Researcher: How does a nanobody grip loops that mix small hydrophobic side chains with charges and exposed backbone, when any polar group it buries needs a new partner in place of water? That is the problem at this site on a bacterial serine O-acetyltransferase.

The target sequence is: MTSIDVPTRTVIGPRLVVRHGFGLVVHADAVIGADVVLRQGVTVGALVGSHGAPRIGDRTEVGSGSQLIGAITIGEDVKIGAGAVVVRDIPAGRTAVGNPARLLGDAA

The starting nanobody, numbered sequentially rather than by an antibody scheme, is: QVQLVESGGGLVQAGGSLRLSCAASGFTDSDYAMYWYRQAPGKEREWVAAIGSDGIPKEYADSVKGRFTISRDNAKNTVYLQMNSLKPEDTAVYYCYVRYSRHYWGQGTQVTVSA

Modelled complex:
Amino acid sequence: MTSIDVPTRTVIGPRLVVRHGFGLVVHADAVIGADVVLRQGVTVGALVGSHGAPRIGDRTEVGSGSQLIGAITIGEDVKIGAGAVVVRDIPAGRTAVGNPARLLGDAA
Amino acid sequence: QVQLVESGGGLVQAGGSLRLSCAASGFTDSDYAMYWYRQAPGKEREWVAAIGSDGIPKEYADSVKGRFTISRDNAKNTVYLQMNSLKPEDTAVYYCYVRYSRHYWGQGTQVTVSA
Repeated sequence: MTSIDVPTRTVIGPRLVVRHGFGLVVHADAVIGADVVLRQGVTVGALVGSHGAPRIGDRTEVGSGSQLIGAITIGEDVKIGAGAVVVRDIPAGRTAVGNPARLLGDAA
Repeated sequence: QVQLVESGGGLVQAGGSLRLSCAASGFTDSDYAMYWYRQAPGKEREWVAAIGSDGIPKEYADSVKGRFTISRDNAKNTVYLQMNSLKPEDTAVYYCYVRYSRHYWGQGTQVTVSA
């Protein structure tokens, strides 16, 4: 049983790095940019009852066990902390952590 | 037997246009993304554009955004690359690529852009 499930119709940029892809699930309509790193246990999925799946910008790194859910855009050069639950857009260059995910550097 | 066959390459002056085609055969459906890559002499093969199975999304390398347009016609099992405002640095062999049961590459078509 393979633990990597990236559908043939998923648009994937060059040099995708999948570190020990156990538990990795990628929605067919997701878009993965160039030089992206996906760690184990990551879900890139749609919201139930809605259309669209995440878009992940170039050079973004997605930590183990994170969930990127819905028709959201993750910018380029983003860092997603391990276990984060991302349900909103993340601007380029930012770091997002937590459940629900927040941008590091924002006032509490 | 799966085959990808590129066509439409040629010699063109800078500022000109070319349209590349890649005809796919031997696939049992059209449920796959299609990609264009290119390789200039002495350089590594680089990604140029991608298109999803339904014609969306369309993605482009930064070096070609605004000048190249990818499209597909699933009734003909063909992907196209419309190349406008061509520059000498676009000179390369252009390859069609599909990730399906295995990695499939076409034979390539030469594009040469003269100054």

Modeller: All the structures and outcomes here are computed, not measured, and real binding may differ.

Researcher: What does E59L do, in the binder's CDR2?

Modeller: Glu59 has no contacts to trust, because the starting design cannot be placed reliably on the target. With leucine, predicted binding is far stronger, and this variant becomes the running best. Leu59 rests against the target's Val11 and Val31, which probably suit a hydrocarbon side chain better than a carboxylate.

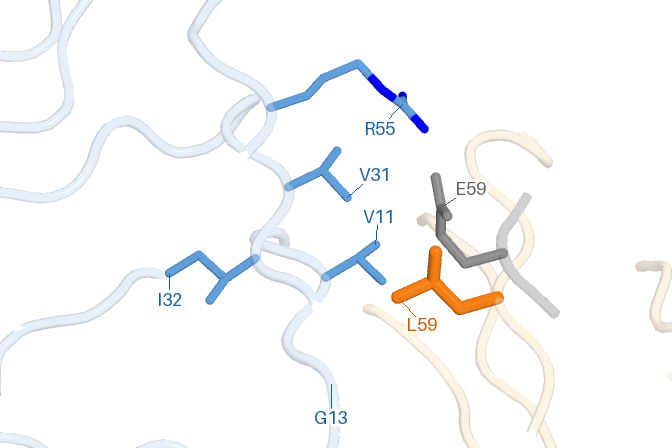
E59L near the target's Val11, Val31 and Arg55, with the old side chain gray, the new one orange and target residues blue. The close-ups each come from a single predicted structure, whose polar contacts are dashed; some don't hold up in repeat predictions, and the text doesn't count them.

Researcher: And G52F, also in CDR2?

Modeller: Gly52 only grazes the target's Val11. The variant underperforms badly in silico and has no dependable pose. There may be no room for a ring.

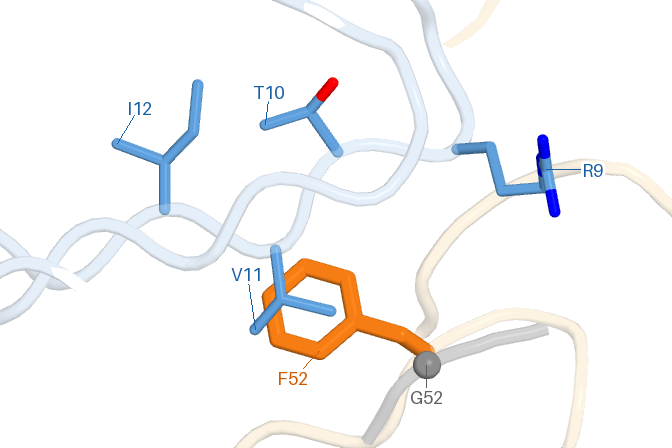
G52F laid onto the earlier design's pose, beside target residues Arg9 to Ile12.

Researcher: What about G52L?

Modeller: It replaces the same glycine beside Val11, and predicted affinity decreases sharply. The placement is again uncertain, so aromaticity seems not to be the issue.

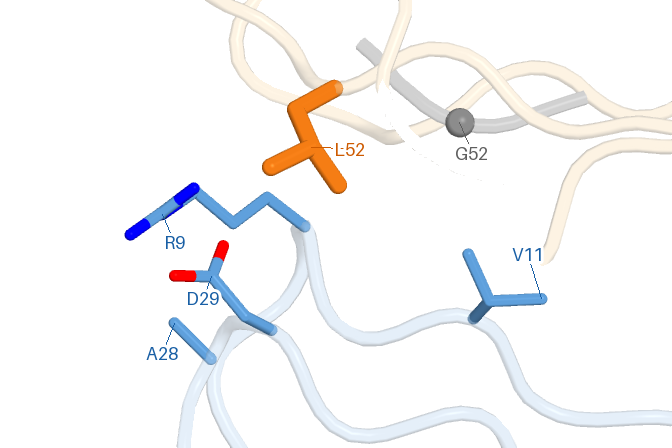
G52L with the target's Arg9, Val11, Ala28 and Asp29.

Researcher: How does Y35W fare in CDR1?

Modeller: Tyr35 hydrogen-bonds to the backbone of the target's Ile12. Computed binding goes down steeply, and no convincing complex emerges. Tryptophan is larger and lacks the hydroxyl, so it probably cannot reproduce that bond.

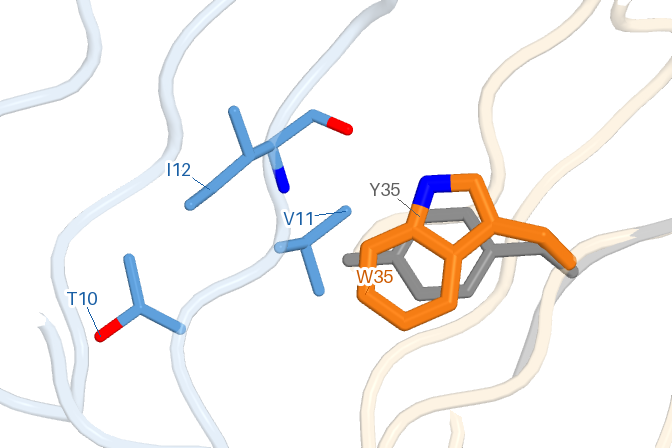
Y35W superimposed on the earlier design's pose, near the target's Thr10, Val11 and Ile12.

Researcher: What happens with P57Y in CDR2?

Modeller: Pro57 lies against the target's Val11 and Val31. The variant is inferior by the score, so proline stays. Tyr57 keeps Val31 and reaches Arg55 but leaves Val11, perhaps because the ring is too large to sit where proline does.

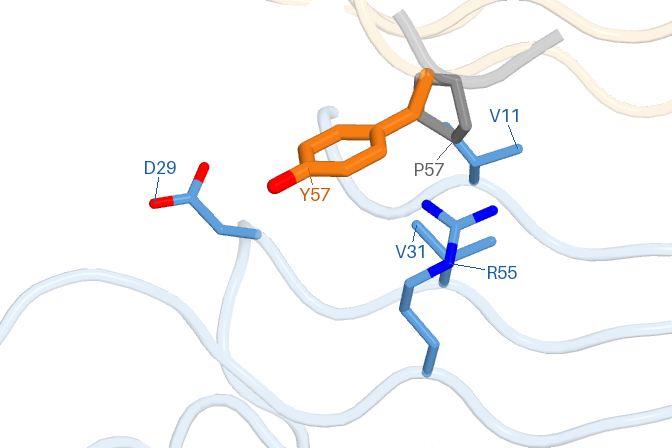
P57Y with the target's Val11, Asp29, Val31 and Arg55.

Researcher: And D31E, in CDR1?

Modeller: Asp31 lies against the target's Arg9 and forms a salt bridge with it, while its backbone hydrogen-bonds to Thr8. Predicted affinity increases, and the mutation joins the running best. Glu31 makes the same contacts, and the binder's Ser53 loses its contact with Arg9. The longer side chain may meet the arginine more comfortably, though the contacts alone don't explain the gain.

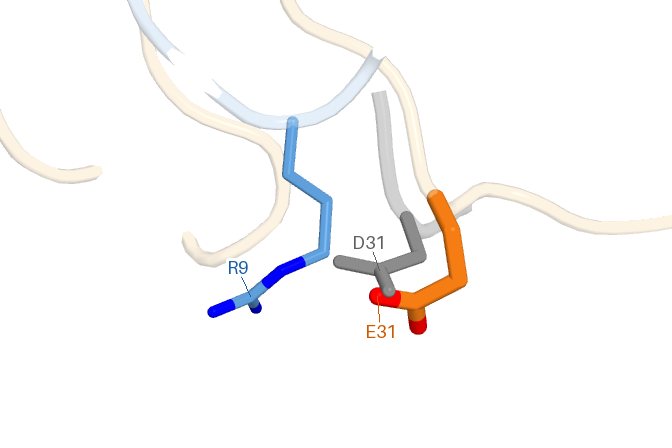
D31E beside the target's Arg9.

Researcher: What does Y32F do next door?

Modeller: Tyr32 leans on the target's Thr8. Predicted binding is essentially unchanged, and the running best keeps tyrosine. Phe32 makes the same contact, suggesting that the hydroxyl adds little.

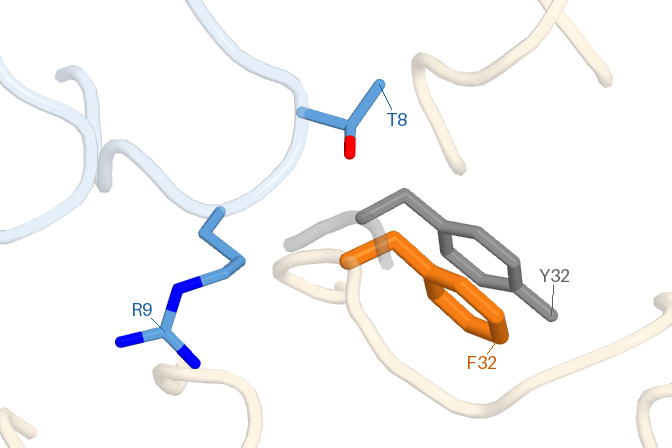
Y32F with the target's Thr8 and Arg9.

Researcher: What about P57S?

Modeller: This replaces the proline lying on Val11 and Val31. The variant outperforms the running best in silico and takes its place. Ser57 only brushes those valines, but the binder's Lys58 gains a backbone hydrogen bond to the target's Arg55, and Leu59 reaches Gly33. The binder's Asp62 also approaches the target's Asp58, a potential repulsion. A small, flexible residue may let its neighbours settle in a way that neither proline nor tyrosine allows.

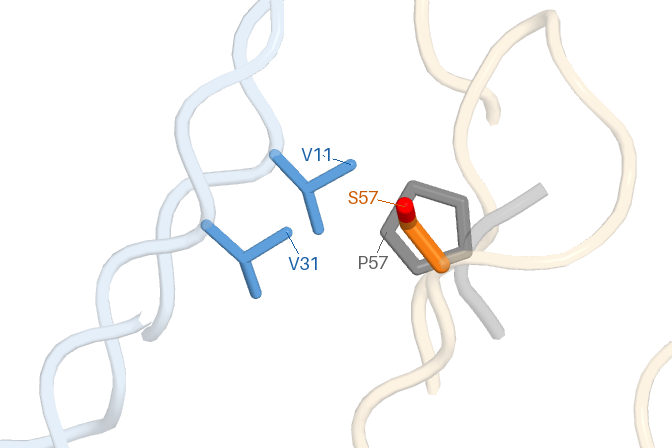
P57S with the target's Val11 and Val31.

Researcher: How does L59H compare?

Modeller: Leu59 now covers the target's Val11, Val31 and Gly33. With histidine, computed binding goes down. His59 hydrogen-bonds to Arg55 and Asp58 and keeps Val31 and Gly33, but loses Val11. The binder's Asp54 and Asp62 also come near the target's Asp29 and Glu76, respectively. The new bonds apparently do not repay the lost hydrophobic contact and these like-charge approaches.

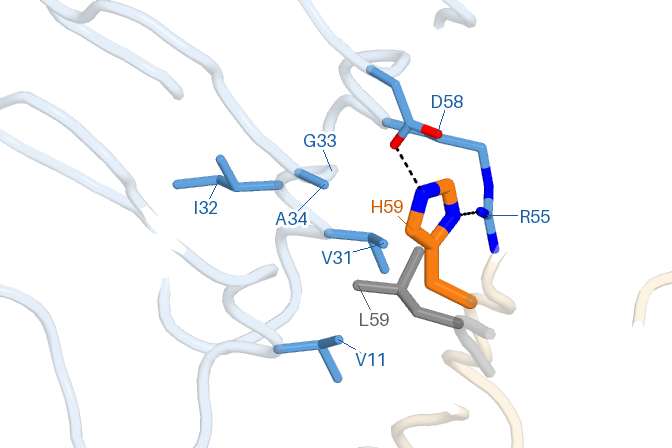
L59H with target residues including Val11, Val31, Gly33, Arg55 and Asp58.

Researcher: And L59E, restoring the starting residue?

Modeller: It removes the same leucine from Val11, Val31 and Gly33, and predicted binding is much weaker. Glu59 retains only Val31 among those partners. It forms a salt bridge with the target's Arg55 but sits near Asp58, whose charge probably offsets that attraction.

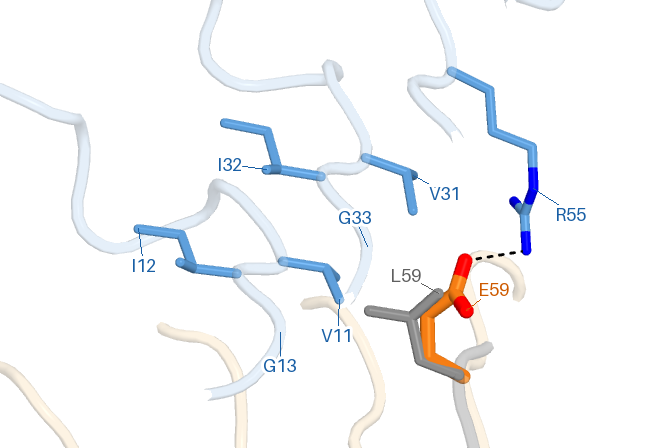
L59E with target residues including Val11, Val31, Gly33 and Arg55.

Researcher: What does R99N do in CDR3?

Modeller: Arg99 hydrogen-bonds to the backbone of the target's Val6 and Pro7. The variant is far inferior by the score. Asn99 merely skims Thr8, and the binder's Tyr35 loses a hydrogen bond to the Thr10 backbone. Asparagine seems too short to reach arginine's partners, and the disturbance appears to spread along the target loop.

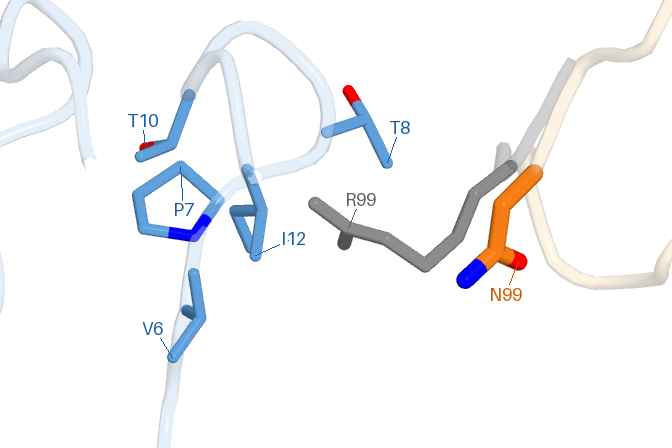
R99N with the target's Val6, Pro7, Thr8, Thr10 and Ile12.

Researcher: And A33Y, in CDR1?

Modeller: Ala33 touches the target's Val11 and shares a backbone-to-backbone hydrogen bond with Thr8. Predicted affinity decreases greatly, with no reliable pose. Where main chains come this close, a large ring would probably force them apart.

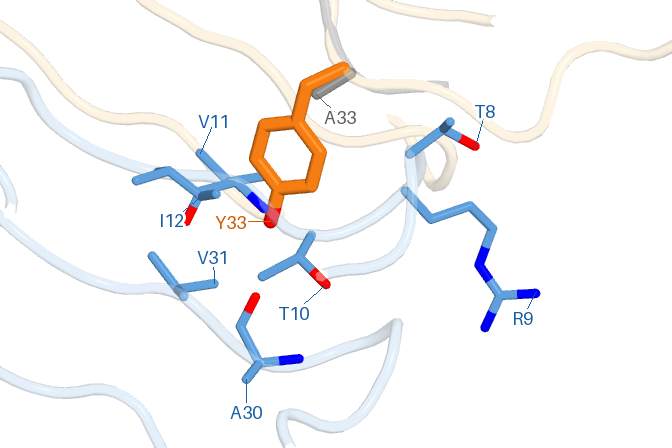
A33Y laid onto the earlier design's pose, near target residues Thr8 to Ile12, Ala30 and Val31.

Researcher: What about G52D?

Modeller: Gly52 still has just a glancing contact with Val11. Computed binding goes down sharply, and the complex is unresolved. Aromatic, aliphatic and acidic replacements all fare similarly, which suggests tight space or a backbone shape that needs glycine.

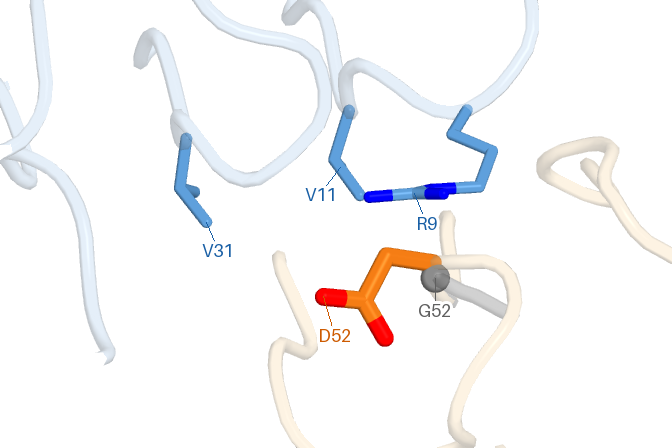
G52D superimposed on the earlier design's pose, with the target's Arg9, Val11 and Val31.

Researcher: How does the reversal E31D fare?

Modeller: Glu31 has the contact and salt bridge with Arg9, plus the backbone bond to Thr8. The variant underperforms in silico, so glutamate stays. Asp31 keeps all those interactions, leaving the cause unclear, but both directions of the swap favor the longer acid.

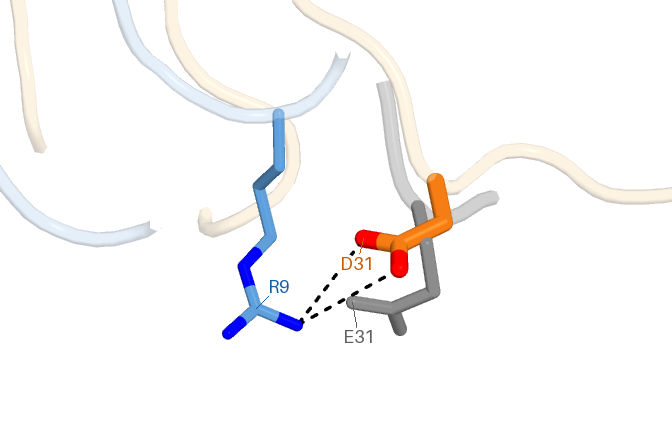
E31D beside the target's Arg9.

Researcher: And Y100G, in CDR3?

Modeller: Tyr100 sits against the target's Thr8. Predicted binding is weaker with glycine, which hardly reaches the threonine. The ring probably supplies useful contact surface, and may also steady the loop.

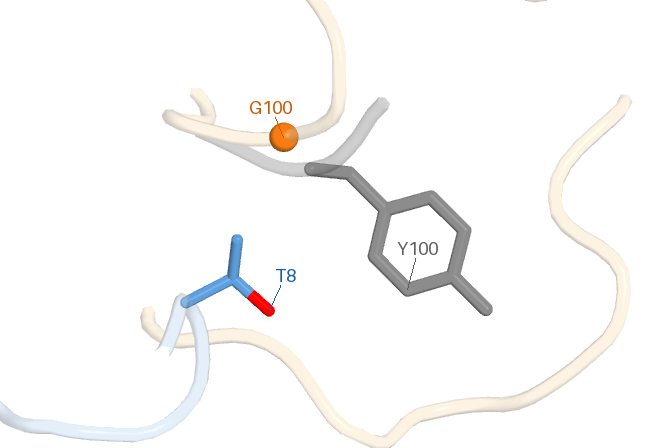
Y100G with the target's Thr8.

Researcher: What does I51G do in CDR2?

Modeller: Ile51 makes only marginal contact with the target's Val11. The variant is superior by the score and becomes the running best. Gly51 is just as marginal, so the contacts offer no explanation. Added loop flexibility is one possibility.

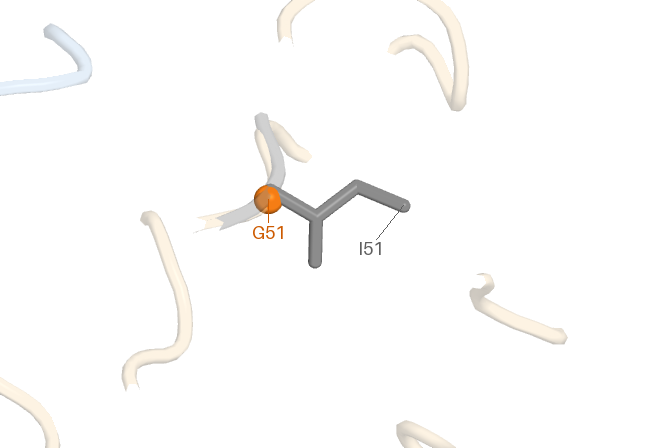
I51G, with no target residue close enough to be drawn.

Researcher: And L59F?

Modeller: Leu59 now nestles against the target's Val11, Ile12, Val31 and Gly33. Predicted affinity decreases steeply, and the binder has no trustworthy placement. Hydrophobicity alone seems insufficient, as this patch probably fits a branched side chain better than a broad, rigid ring.

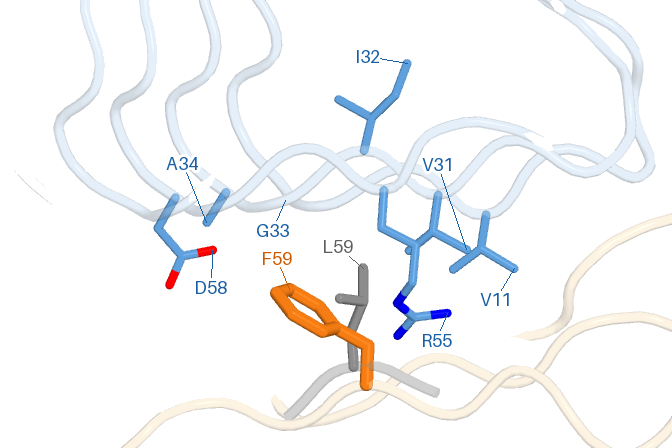
L59F with target residues including Val11, Val31, Gly33, Arg55 and Asp58.

Researcher: Which design comes out best overall?

Modeller: The one carrying D31E, I51G, P57S and E59L. Its predicted binding is far stronger than the start's, and its interface is modelled with confidence.

Its sequence is: QVQLVESGGGLVQAGGSLRLSCAASGFTDSEYAMYWYRQAPGKEREWVAAGGSDGISKLYADSVKGRFTISRDNAKNTVYLQMNSLKPEDTAVYYCYVRYSRHYWGQGTQVTVSA

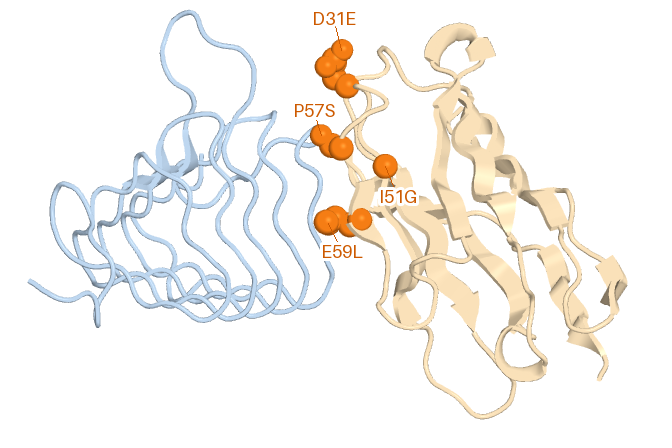
The final complex, with the target pale blue, the binder pale orange and side chains that differ from the start as orange spheres.

Researcher: So what does this target want from a binder?

Modeller: The predictions favor a close fit along the target loop from Val6 to Pro14. Its backbone takes hydrogen bonds from the binder's long Arg99 at Val6 and Pro7, the main chains of Glu31 and Ala33 at Thr8, and Tyr35 at Thr10 and Ile12. Glutamate is preferred over aspartate opposite Arg9. Tyr32 and Tyr100 flank Thr8, with phenylalanine also tolerated at 32. Framework Trp47 rests on Pro14, though no variant tests it.

On the patch formed by the target's Val11, Ile12, Val31 and Gly33, the predictions favor leucine at binder position 59. Nearby they favor small residues: alanine at 33, glycine at 51 and 52, and serine at 57, next to the Lys58 backbone bond with the target's Arg55.

They disfavor added bulk at 33, 35 and 57, any tested side chain at 52, and shortening 99 or 100. Rings and negative charge at 59 also fare poorly, even when they bring a new hydrogen bond or salt bridge.